# A nanobody against the helix end and loop of a VOC domain protein

The target is a VOC (vicinal oxygen chelate) domain-containing protein from ecological metagenomes. The site is the end of one of its helices and the loop that follows, and the binder is a 112-residue nanobody.

Target sequence: MTDKKFPELQGLHHFAWKCRDCEETIDFYEGILELPMVHEIRKDYVPSTGQYAPYRHIFFQMKDGSYIAFFELGDNLGIKTDTDDWIVHFAFKANNREELLKAKARLEINGIEVIGPTRHDNFIESIYFFDPNGLRLEITYVIK

Starting nanobody: EVQLVESGGGLVQAGGSLRLSCVASGIDISNDGLAWYRQPPGNERDWVATIRDDKLYYADSVKGRFTVSRDNAKNTLYLQMNSLEPEDTATYYCWDFDNDIWGQGTLVTVSS

Here is the predicted structure of the unmutated complex.
Amino acid sequence: MTDKKFPELQGLHHFAWKCRDCEETIDFYEGILELPMVHEIRKDYVPSTGQYAPYRHIFFQMKDGSYIAFFELGDNLGIKTDTDDWIVHFAFKANNREELLKAKARLEINGIEVIGPTRHDNFIESIYFFDPNGLRLEITYVIK
Amino acid sequence: EVQLVESGGGLVQAGGSLRLSCVASGIDISNDGLAWYRQPPGNERDWVATIRDDKLYYADSVKGRFTVSRDNAKNTLYLQMNSLEPEDTATYYCWDFDNDIWGQGTLVTVSS
């Protein structure tokens, strides 16, 4: 009898969301968060279904080589979920509190409201804010 | 020699108004990104407002009550604070974030 184990997943490759406007999203993720936009796809048809639905798909790379990516569908609509926004969010990792506070100030001087720092037990300390599409973001570091 | 000096703080009753000034010396701040921050007693420094180029940003807690402006002829940043609340009690700092220079602060106390 051979036990079939699920293969060891190597980490997050990318996370994909929706943006209302690619240039606005580039200004935020590349311009403010300094995540380089490394790839863009433009198609008239969705490859997996063959459906005619013109879109742009842009990728911002994080330090570990993973991506946060966005689809622009031409409807000028951002993200909408069916749960409270304090539940659904995406968290970036910072190295320490000093970097967390520098990120907070960089966001604020660009007019972005930031909640925190908020301490979660003796585990992590975080800040929270929104991107221009309504995606809730977190930057967190592990308390040492 | 380069410094930012805040003034205009003081004691005011809730509902009142104050105008803070931040005067720069040793540098010309007319093209700089500038911000107001405040530190409530026993708390961390909180962002209040930003002015950069023709863009103005305000924290949600002060939007509609506070107005940031500058007078380039006087090399001065202003914060007009209206409809003050006890929660606005703090030491207020100006920051030139292009040159990374902070003022030493001016205390605002809002009594109920």
């Amino acid at each position: 009898m051979t036990d079939k184990k699920f293969p060891e997943l190597q980490g997050l490759h990318h996370f994909a969301w929706k943006c209302r406007d690619c240039e606005e999203t580039i200004d935020f993720y590349e311009g403010i968060l300094e995540l380089p936009m490394v790839h863009e796809i433009r198609k008239d048809y969705v490859p997996s279904t063959g459906q005619y639905a013109p879109y742009r798909h842009i990728f911002f790379q994080m330090k570990d080589g993973s991506y946060i990516a966005f689809f622009e569908l031409g409807d000028n609509l951002g993200i909408k979920t069916d749960t409270d926004d304090w539940i659904v969010h995406f968290a970036f990792k910072a190295n320490n509190r000093e970097e967390l506070l520098k990120a907070k100030a960089r966001l604020e001087i660009n007019g972005i409201e930031v909640i925190g720092p908020t301490r979660h037990d003796n585990f992590i300390e975080s800040i929270y804010f929104f991107d221009p599409n309504g995606l809730r973001l977190e930057i967190t570091y592990v308390i040492k | 020699e380069v410094q930012l000096v805040e003034s205009g703080g003081g004691l005011v009753q809730a509902g009142g108004s104050l105008r803070l000034s931040c005067v720069a010396s040793g540098i010309d701040i007319s093209n700089d990104g500038l911000a107001w921050y405040r530190q409530p007693p026993g708390n961390e420094r909180d962002w209040v407002a930003t002015i950069r180029d023709d863009k103005l940003y305000y924290a949600d807690s002060v939007k509609g009550r506070f107005t940031v402006s500058r007078d380039n002829a006087k090399n001065t940043l202003y914060l007009q604070m209206n409809s003050l609340e006890p929660e606005d009690t703090a030491t207020y700092y100006c920051w030139d974030f292009d040159n990374d220079i902070w003022g030493q602060g001016t205390l605002v106390t809002v009594s109920s």

Structures and outcomes here are computed, not measured: each binding change reflects how a structure prediction model rates that variant's interface. Residues are numbered sequentially along each chain, rather than by an antibody scheme.

In the starting model, the nanobody's T50 (CDR2), W95 and F97 (both CDR3) gather around target I109, with W95 also resting on target A105. Framework Y37 hydrogen-bonds to target E108, and framework W47 lies across target E108 and G111. Y57 in CDR2 covers target N110 and G111. Framework D60 meets target E113 through packing and a backbone hydrogen bond despite their like charges, while framework E44 forms a salt bridge with target R97.

## CDR2 and the end of the helix

The first candidate, D54G, is predicted to bind more tightly than the starting design. Neither aspartate nor glycine at this CDR2 position keeps a contact with the target, but the nanobody's W47 and T50 gain hydrogen bonds to the backbone of target E108. The effect is presumably indirect: glycine permits backbone angles that other residues resist, which may let CDR2 settle against the helix. D54G is carried forward in the running best.

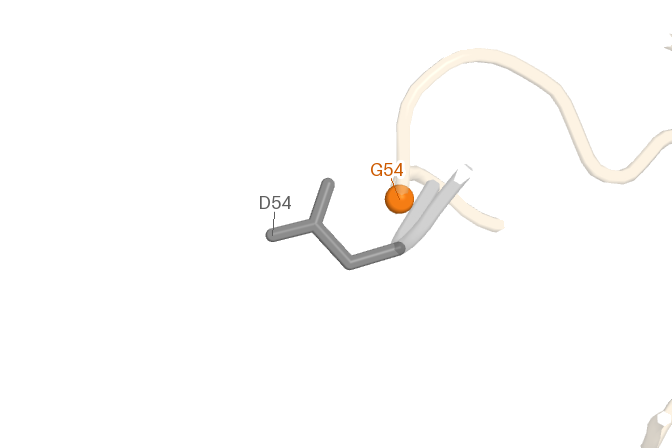
D54G is shown with the old side chain in gray and the new residue in orange; target residues, blue in these close-ups, are too distant to appear here. Dashes in these pictures mark polar contacts in a single prediction; the text counts only contacts that most of the models share.

With Y57N, binding is predicted to be much weaker than for the running best. The CDR2 tyrosine lies against target N110 and G111, whereas asparagine reaches only G111. Nanobody Y37 gains packing against target E108, but that does not compensate. A glycine leaves the target's backbone exposed, and a flat ring probably covers it better than a small amide does.

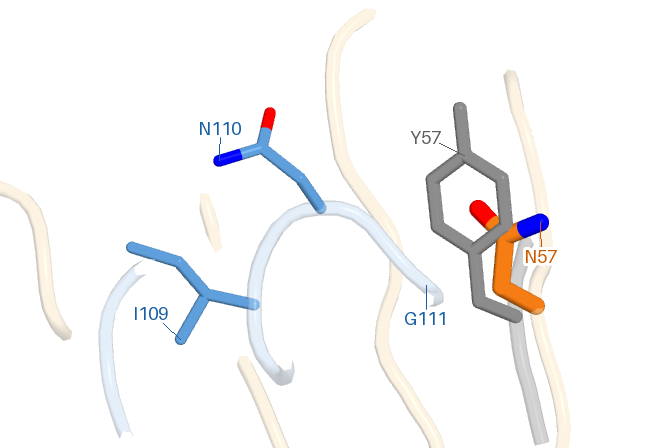
Y57N beside target I109, N110 and G111.

The calculation strongly disfavors T50L+F97L. Both original residues touch target I109, and T50 also hydrogen-bonds to the backbone of target E108. The candidate cannot be placed reliably on the target, so its new contacts are unknown. The leucines remove a hydroxyl from CDR2 and an aromatic face from CDR3, and either loss could matter.

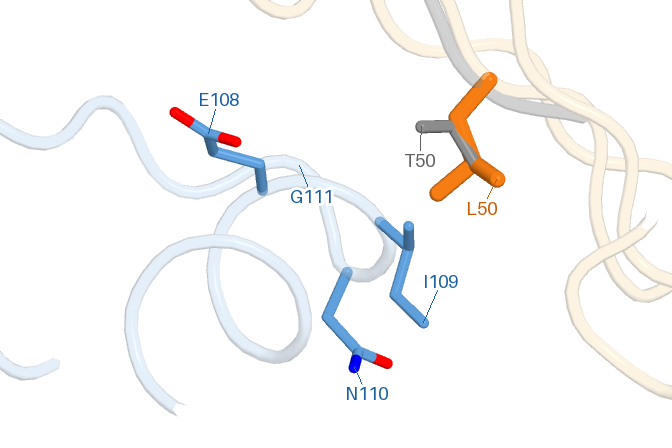
T50L, laid onto the earlier design's pose, with target E108, I109, N110 and G111.

A59L is predicted to impair binding. The CDR2 alanine only grazes target E113, and leucine makes fuller contact with it. The extra contact may be a poor bargain because it puts a greasy side chain against a glutamate that prefers to stay hydrated. Alanine stays.

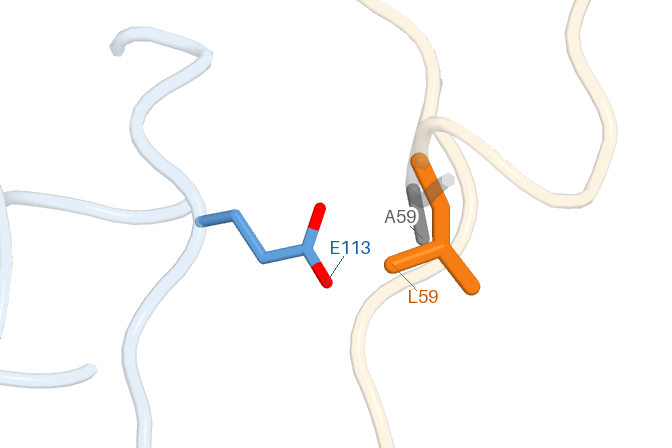
A59L next to target E113.

R52M is predicted to bind far more weakly. In the running best, this CDR2 arginine hydrogen-bonds to target N110 while sitting near the like charge of target R106. Methionine would remove that repulsion, yet it yields no dependable binding arrangement. The polar contact may be worth more than the repulsion costs.

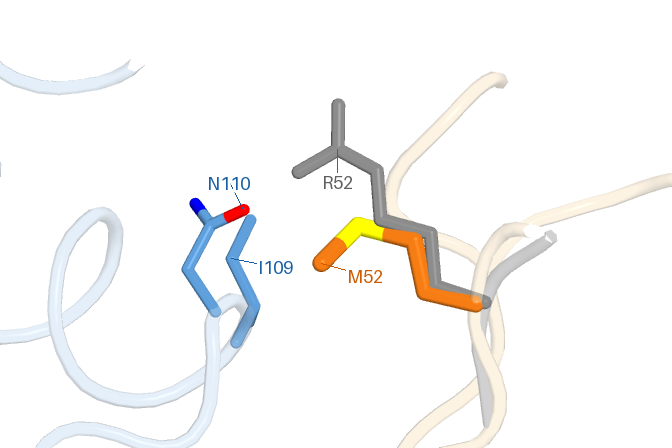
R52M, superimposed on the earlier design's pose, with target I109 and N110.

## The side chains around target I109

R52L+F97I is heavily disfavored by the calculation. It gives up both the arginine that bonds to target N110 and the ring that lies on target I109, and the model is unsure where the resulting nanobody sits. Branched aliphatic residues reproduce neither feature, though this pair cannot show how much each change contributes.

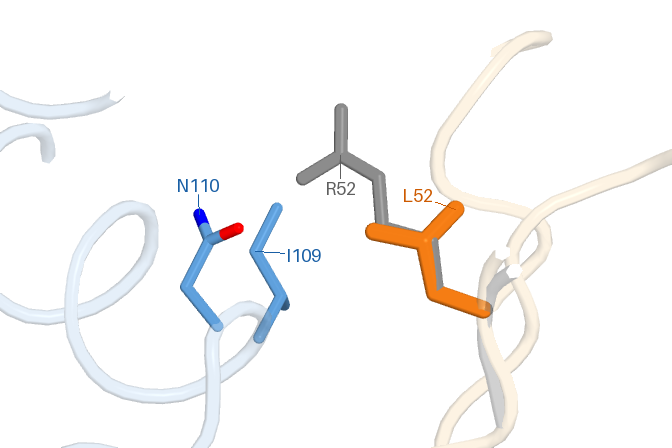
R52L from the paired change, laid onto the earlier design's pose near target I109 and N110.

For T50G, the prediction is a large loss of binding. Threonine offers a hydroxyl and a methyl group, a compact combination suited to bonding with the backbone of target E108 while touching target I109. Glycine has no side chain for either job, and no trustworthy complex emerges.

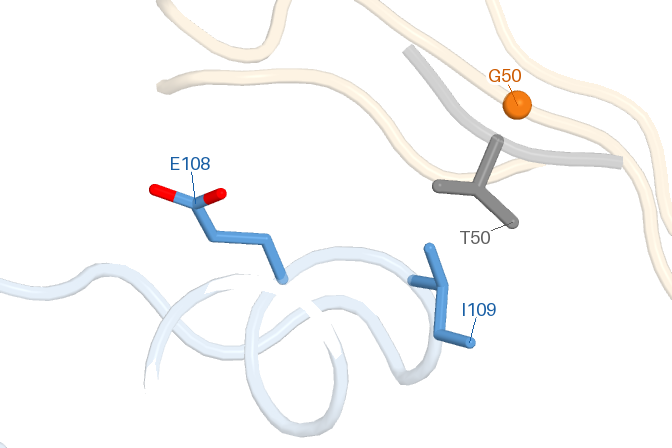
T50G, overlaid on the earlier design's pose, with target E108 and I109.

R52L alone is predicted to impair binding severely, again without a reliable placement. This change is therefore damaging even with F97 intact. Like methionine, leucine cannot donate a side-chain hydrogen bond to target N110, which supports the idea that the position needs a polar tip.

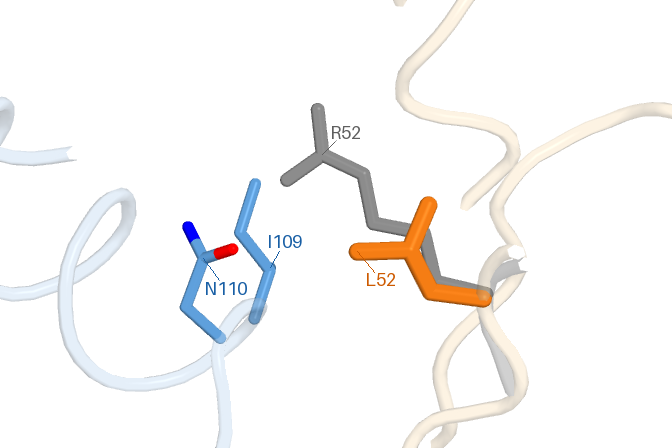
The single change R52L, laid onto the earlier design's pose, with target I109 and N110.

The candidate R52W+W95R is predicted to bind much more weakly. A rigid ring replaces the flexible partner of target N110, and a charge replaces the CDR3 indole that covers target A105 and I109. Arginine seems a poor match for that nonpolar patch, but with no well-defined complex and no separate test of W95R, its share of the loss is unknown.

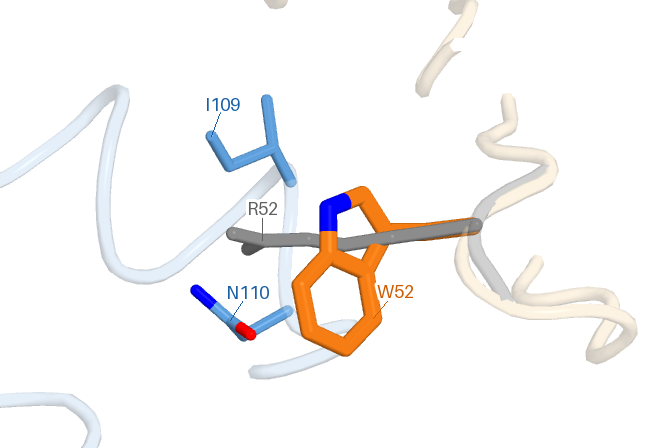
R52W, placed on the earlier design's pose, beside target I109 and N110.

## From the target loop back to the helix

Y57Q+A59Y is strongly disfavored by the calculation. It removes the CDR2 ring from target N110 and G111 and adds one where alanine just brushes target E113. The new contacts are too uncertain to interpret. Lost coverage at 57 and excess bulk at 59 would both agree with the earlier single changes.

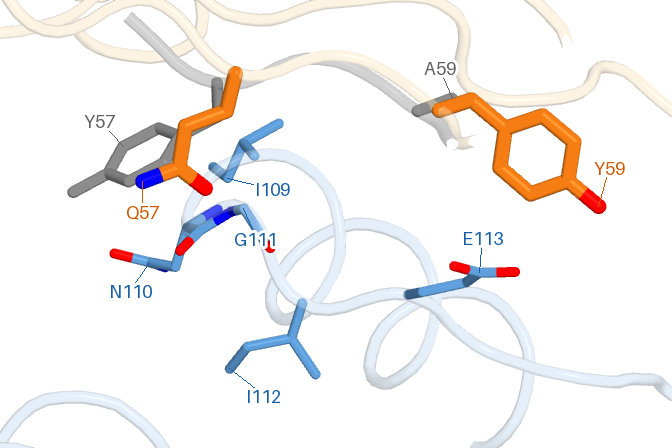
Y57Q+A59Y with target I109, N110, G111, I112 and E113.

Predicted binding falls sharply with T50Y, and the nanobody finds no convincing position. Tyrosine keeps a hydroxyl, but carries it at the far end of a large ring. It probably cannot fit where threonine meets target I109 and the backbone of target E108.

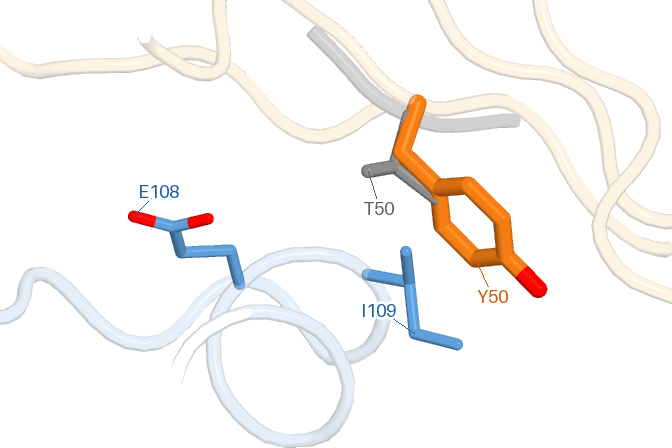
T50Y, laid onto the earlier design's pose, with target E108 and I109.

A35Y, in CDR1, is predicted to bind far more weakly. Alanine makes only glancing contact with target I109, and the tyrosine version has no dependable docking geometry. A light contact need not mean spare room: the ring may crowd I109 or the nanobody residues around it.

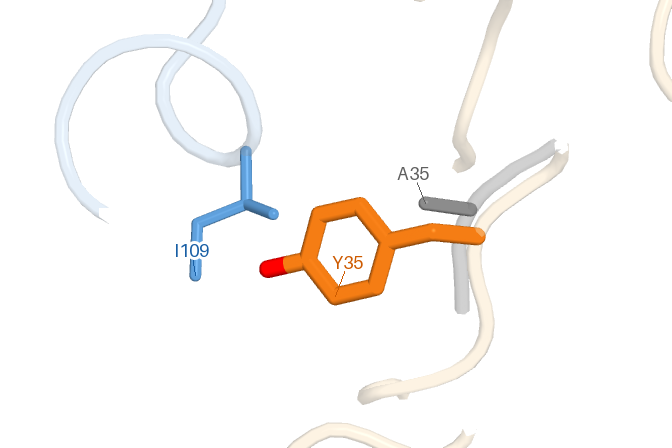
A35Y, superimposed on the earlier design's pose, near target I109.

T50N+F97Y is predicted to impair binding greatly. Both changes add polarity to side chains that rest on the hydrocarbon of target I109, and asparagine may not reproduce threonine's bond to the target E108 backbone. The modelled complex is too doubtful to confirm either explanation. The running best still carries only D54G.

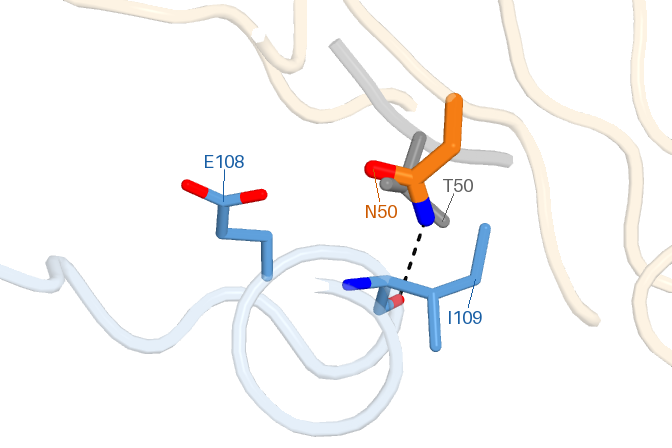
T50N with target E108 and I109.

## CDR1 and CDR3 along the helix

G33A+F97W is predicted to improve binding. In CDR1, glycine has no lasting target contact, while alanine's methyl group reaches target I109. In CDR3, tryptophan keeps phenylalanine's contact with I109 and extends to target R106, whose long side chain offers a surface for a broad ring. Packing also appears between nanobody Y37 and target E108, nanobody W47 and target E113, and nanobody R52 and target N110.

A snugger nonpolar enclosure of the helix is a plausible explanation, but neither change is tested alone, so the credit belongs to the pair. Both join D54G in the running best.

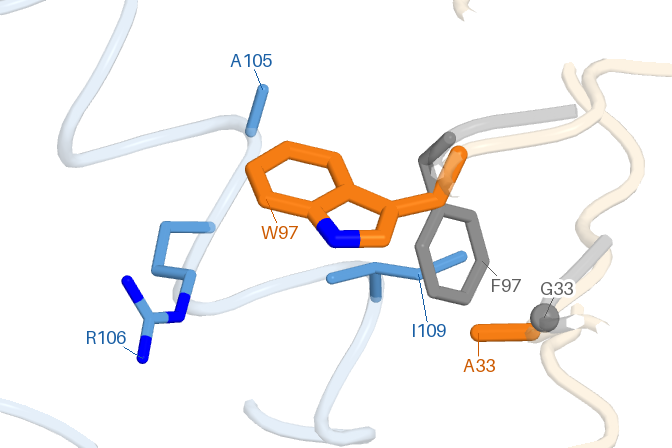
G33A+F97W with target A105, R106 and I109.

## CDR2 over target N110 and G111

Y57F leaves predicted binding about the same. In the new running best the tyrosine lies on target G111, and phenylalanine does likewise, suggesting that the hydroxyl contributes little. The running best keeps tyrosine.

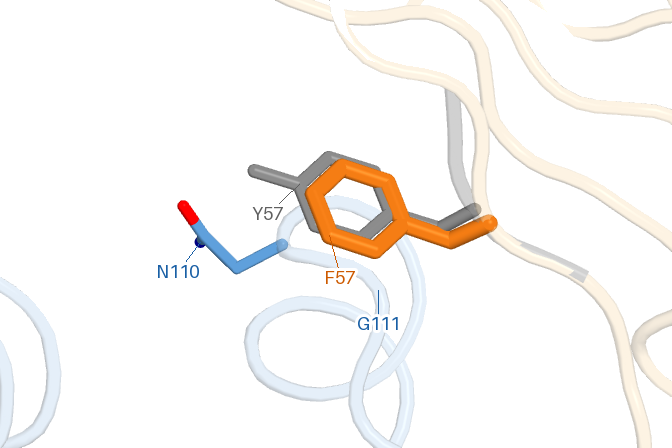
Y57F beside target N110 and G111.

Y57R is predicted to bind much more weakly. Arginine still touches target G111, so the contacts alone do not explain the drop. Taken with the asparagine and phenylalanine results, it suggests that an aromatic ring suits this spot better than a polar or charged side chain.

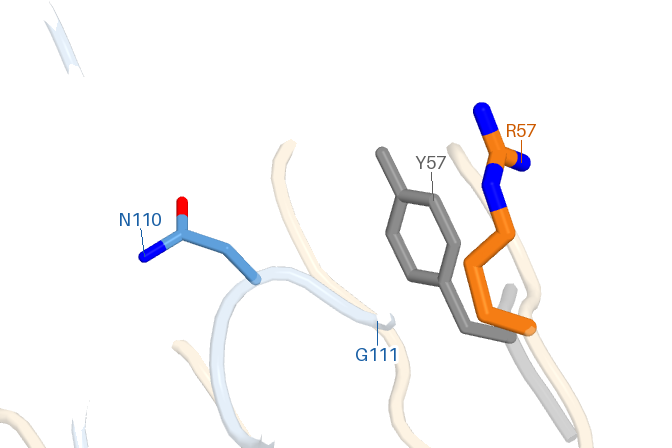
Y57R beside target N110 and G111.

The calculation disfavors T50D+R52K by a wide margin. Aspartate still touches target I109 but loses the hydrogen bond to the target E108 backbone. Lysine preserves the bond and packing with target N110 and also reaches I109. The nanobody shifts, however, separating its W47 from target E113 and its W95 from target I109. A carboxylate near a hydrophobic side chain and a backbone carbonyl is a likely problem, although lysine's role is not isolated. Neither change is kept.

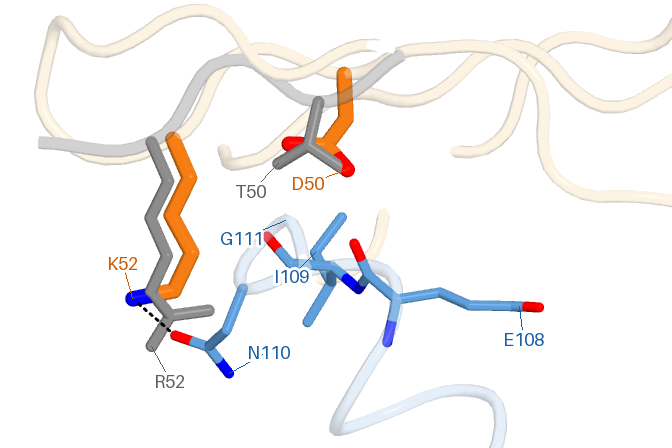
T50D+R52K with target E108, I109, N110 and G111.

## The whole interface

The overall best design is G33A+D54G+F97W, which is predicted to bind far more tightly than the starting nanobody. Its interface is modelled with moderate confidence, and the initial salt bridge to target R97 is no longer among its contacts.

Best sequence: EVQLVESGGGLVQAGGSLRLSCVASGIDISNDALAWYRQPPGNERDWVATIRDGKLYYADSVKGRFTVSRDNAKNTLYLQMNSLEPEDTATYYCWDWDNDIWGQGTLVTVSS

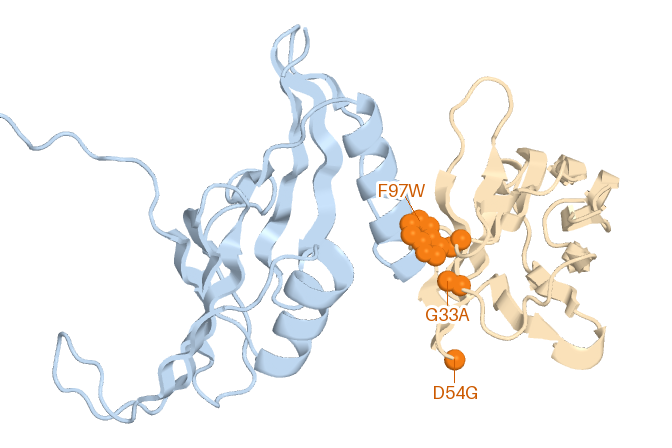
The final complex, with the target in pale blue, the nanobody in pale orange and the side chains that differ from the start as orange spheres.

The predictions favor a close, nonpolar enclosure of target I109, formed by nanobody A33, T50, W95 and W97, with the tryptophans extending to target A105 and R106. Polar contacts border it: nanobody Y37, W47 and T50 bond to target E108, R52 to target N110, and D60 to target E113. The framework contacts are never varied, so their preferences remain open.

Within the nanobody's CDR2, the calculation prefers a compact, hydrogen-bonding threonine at 50, a long donor such as arginine at 52, glycine over aspartate at 54, and tyrosine or phenylalanine at 57 to cover target G111. It argues against shrinking or enlarging T50, making 52 hydrophobic, trading the ring at 57 for an amide or a charge, and adding bulk at 35 or 59. Charges at 50 or 95 and aliphatic residues or tyrosine at 97 also appear in disfavored candidates, though only alongside other changes.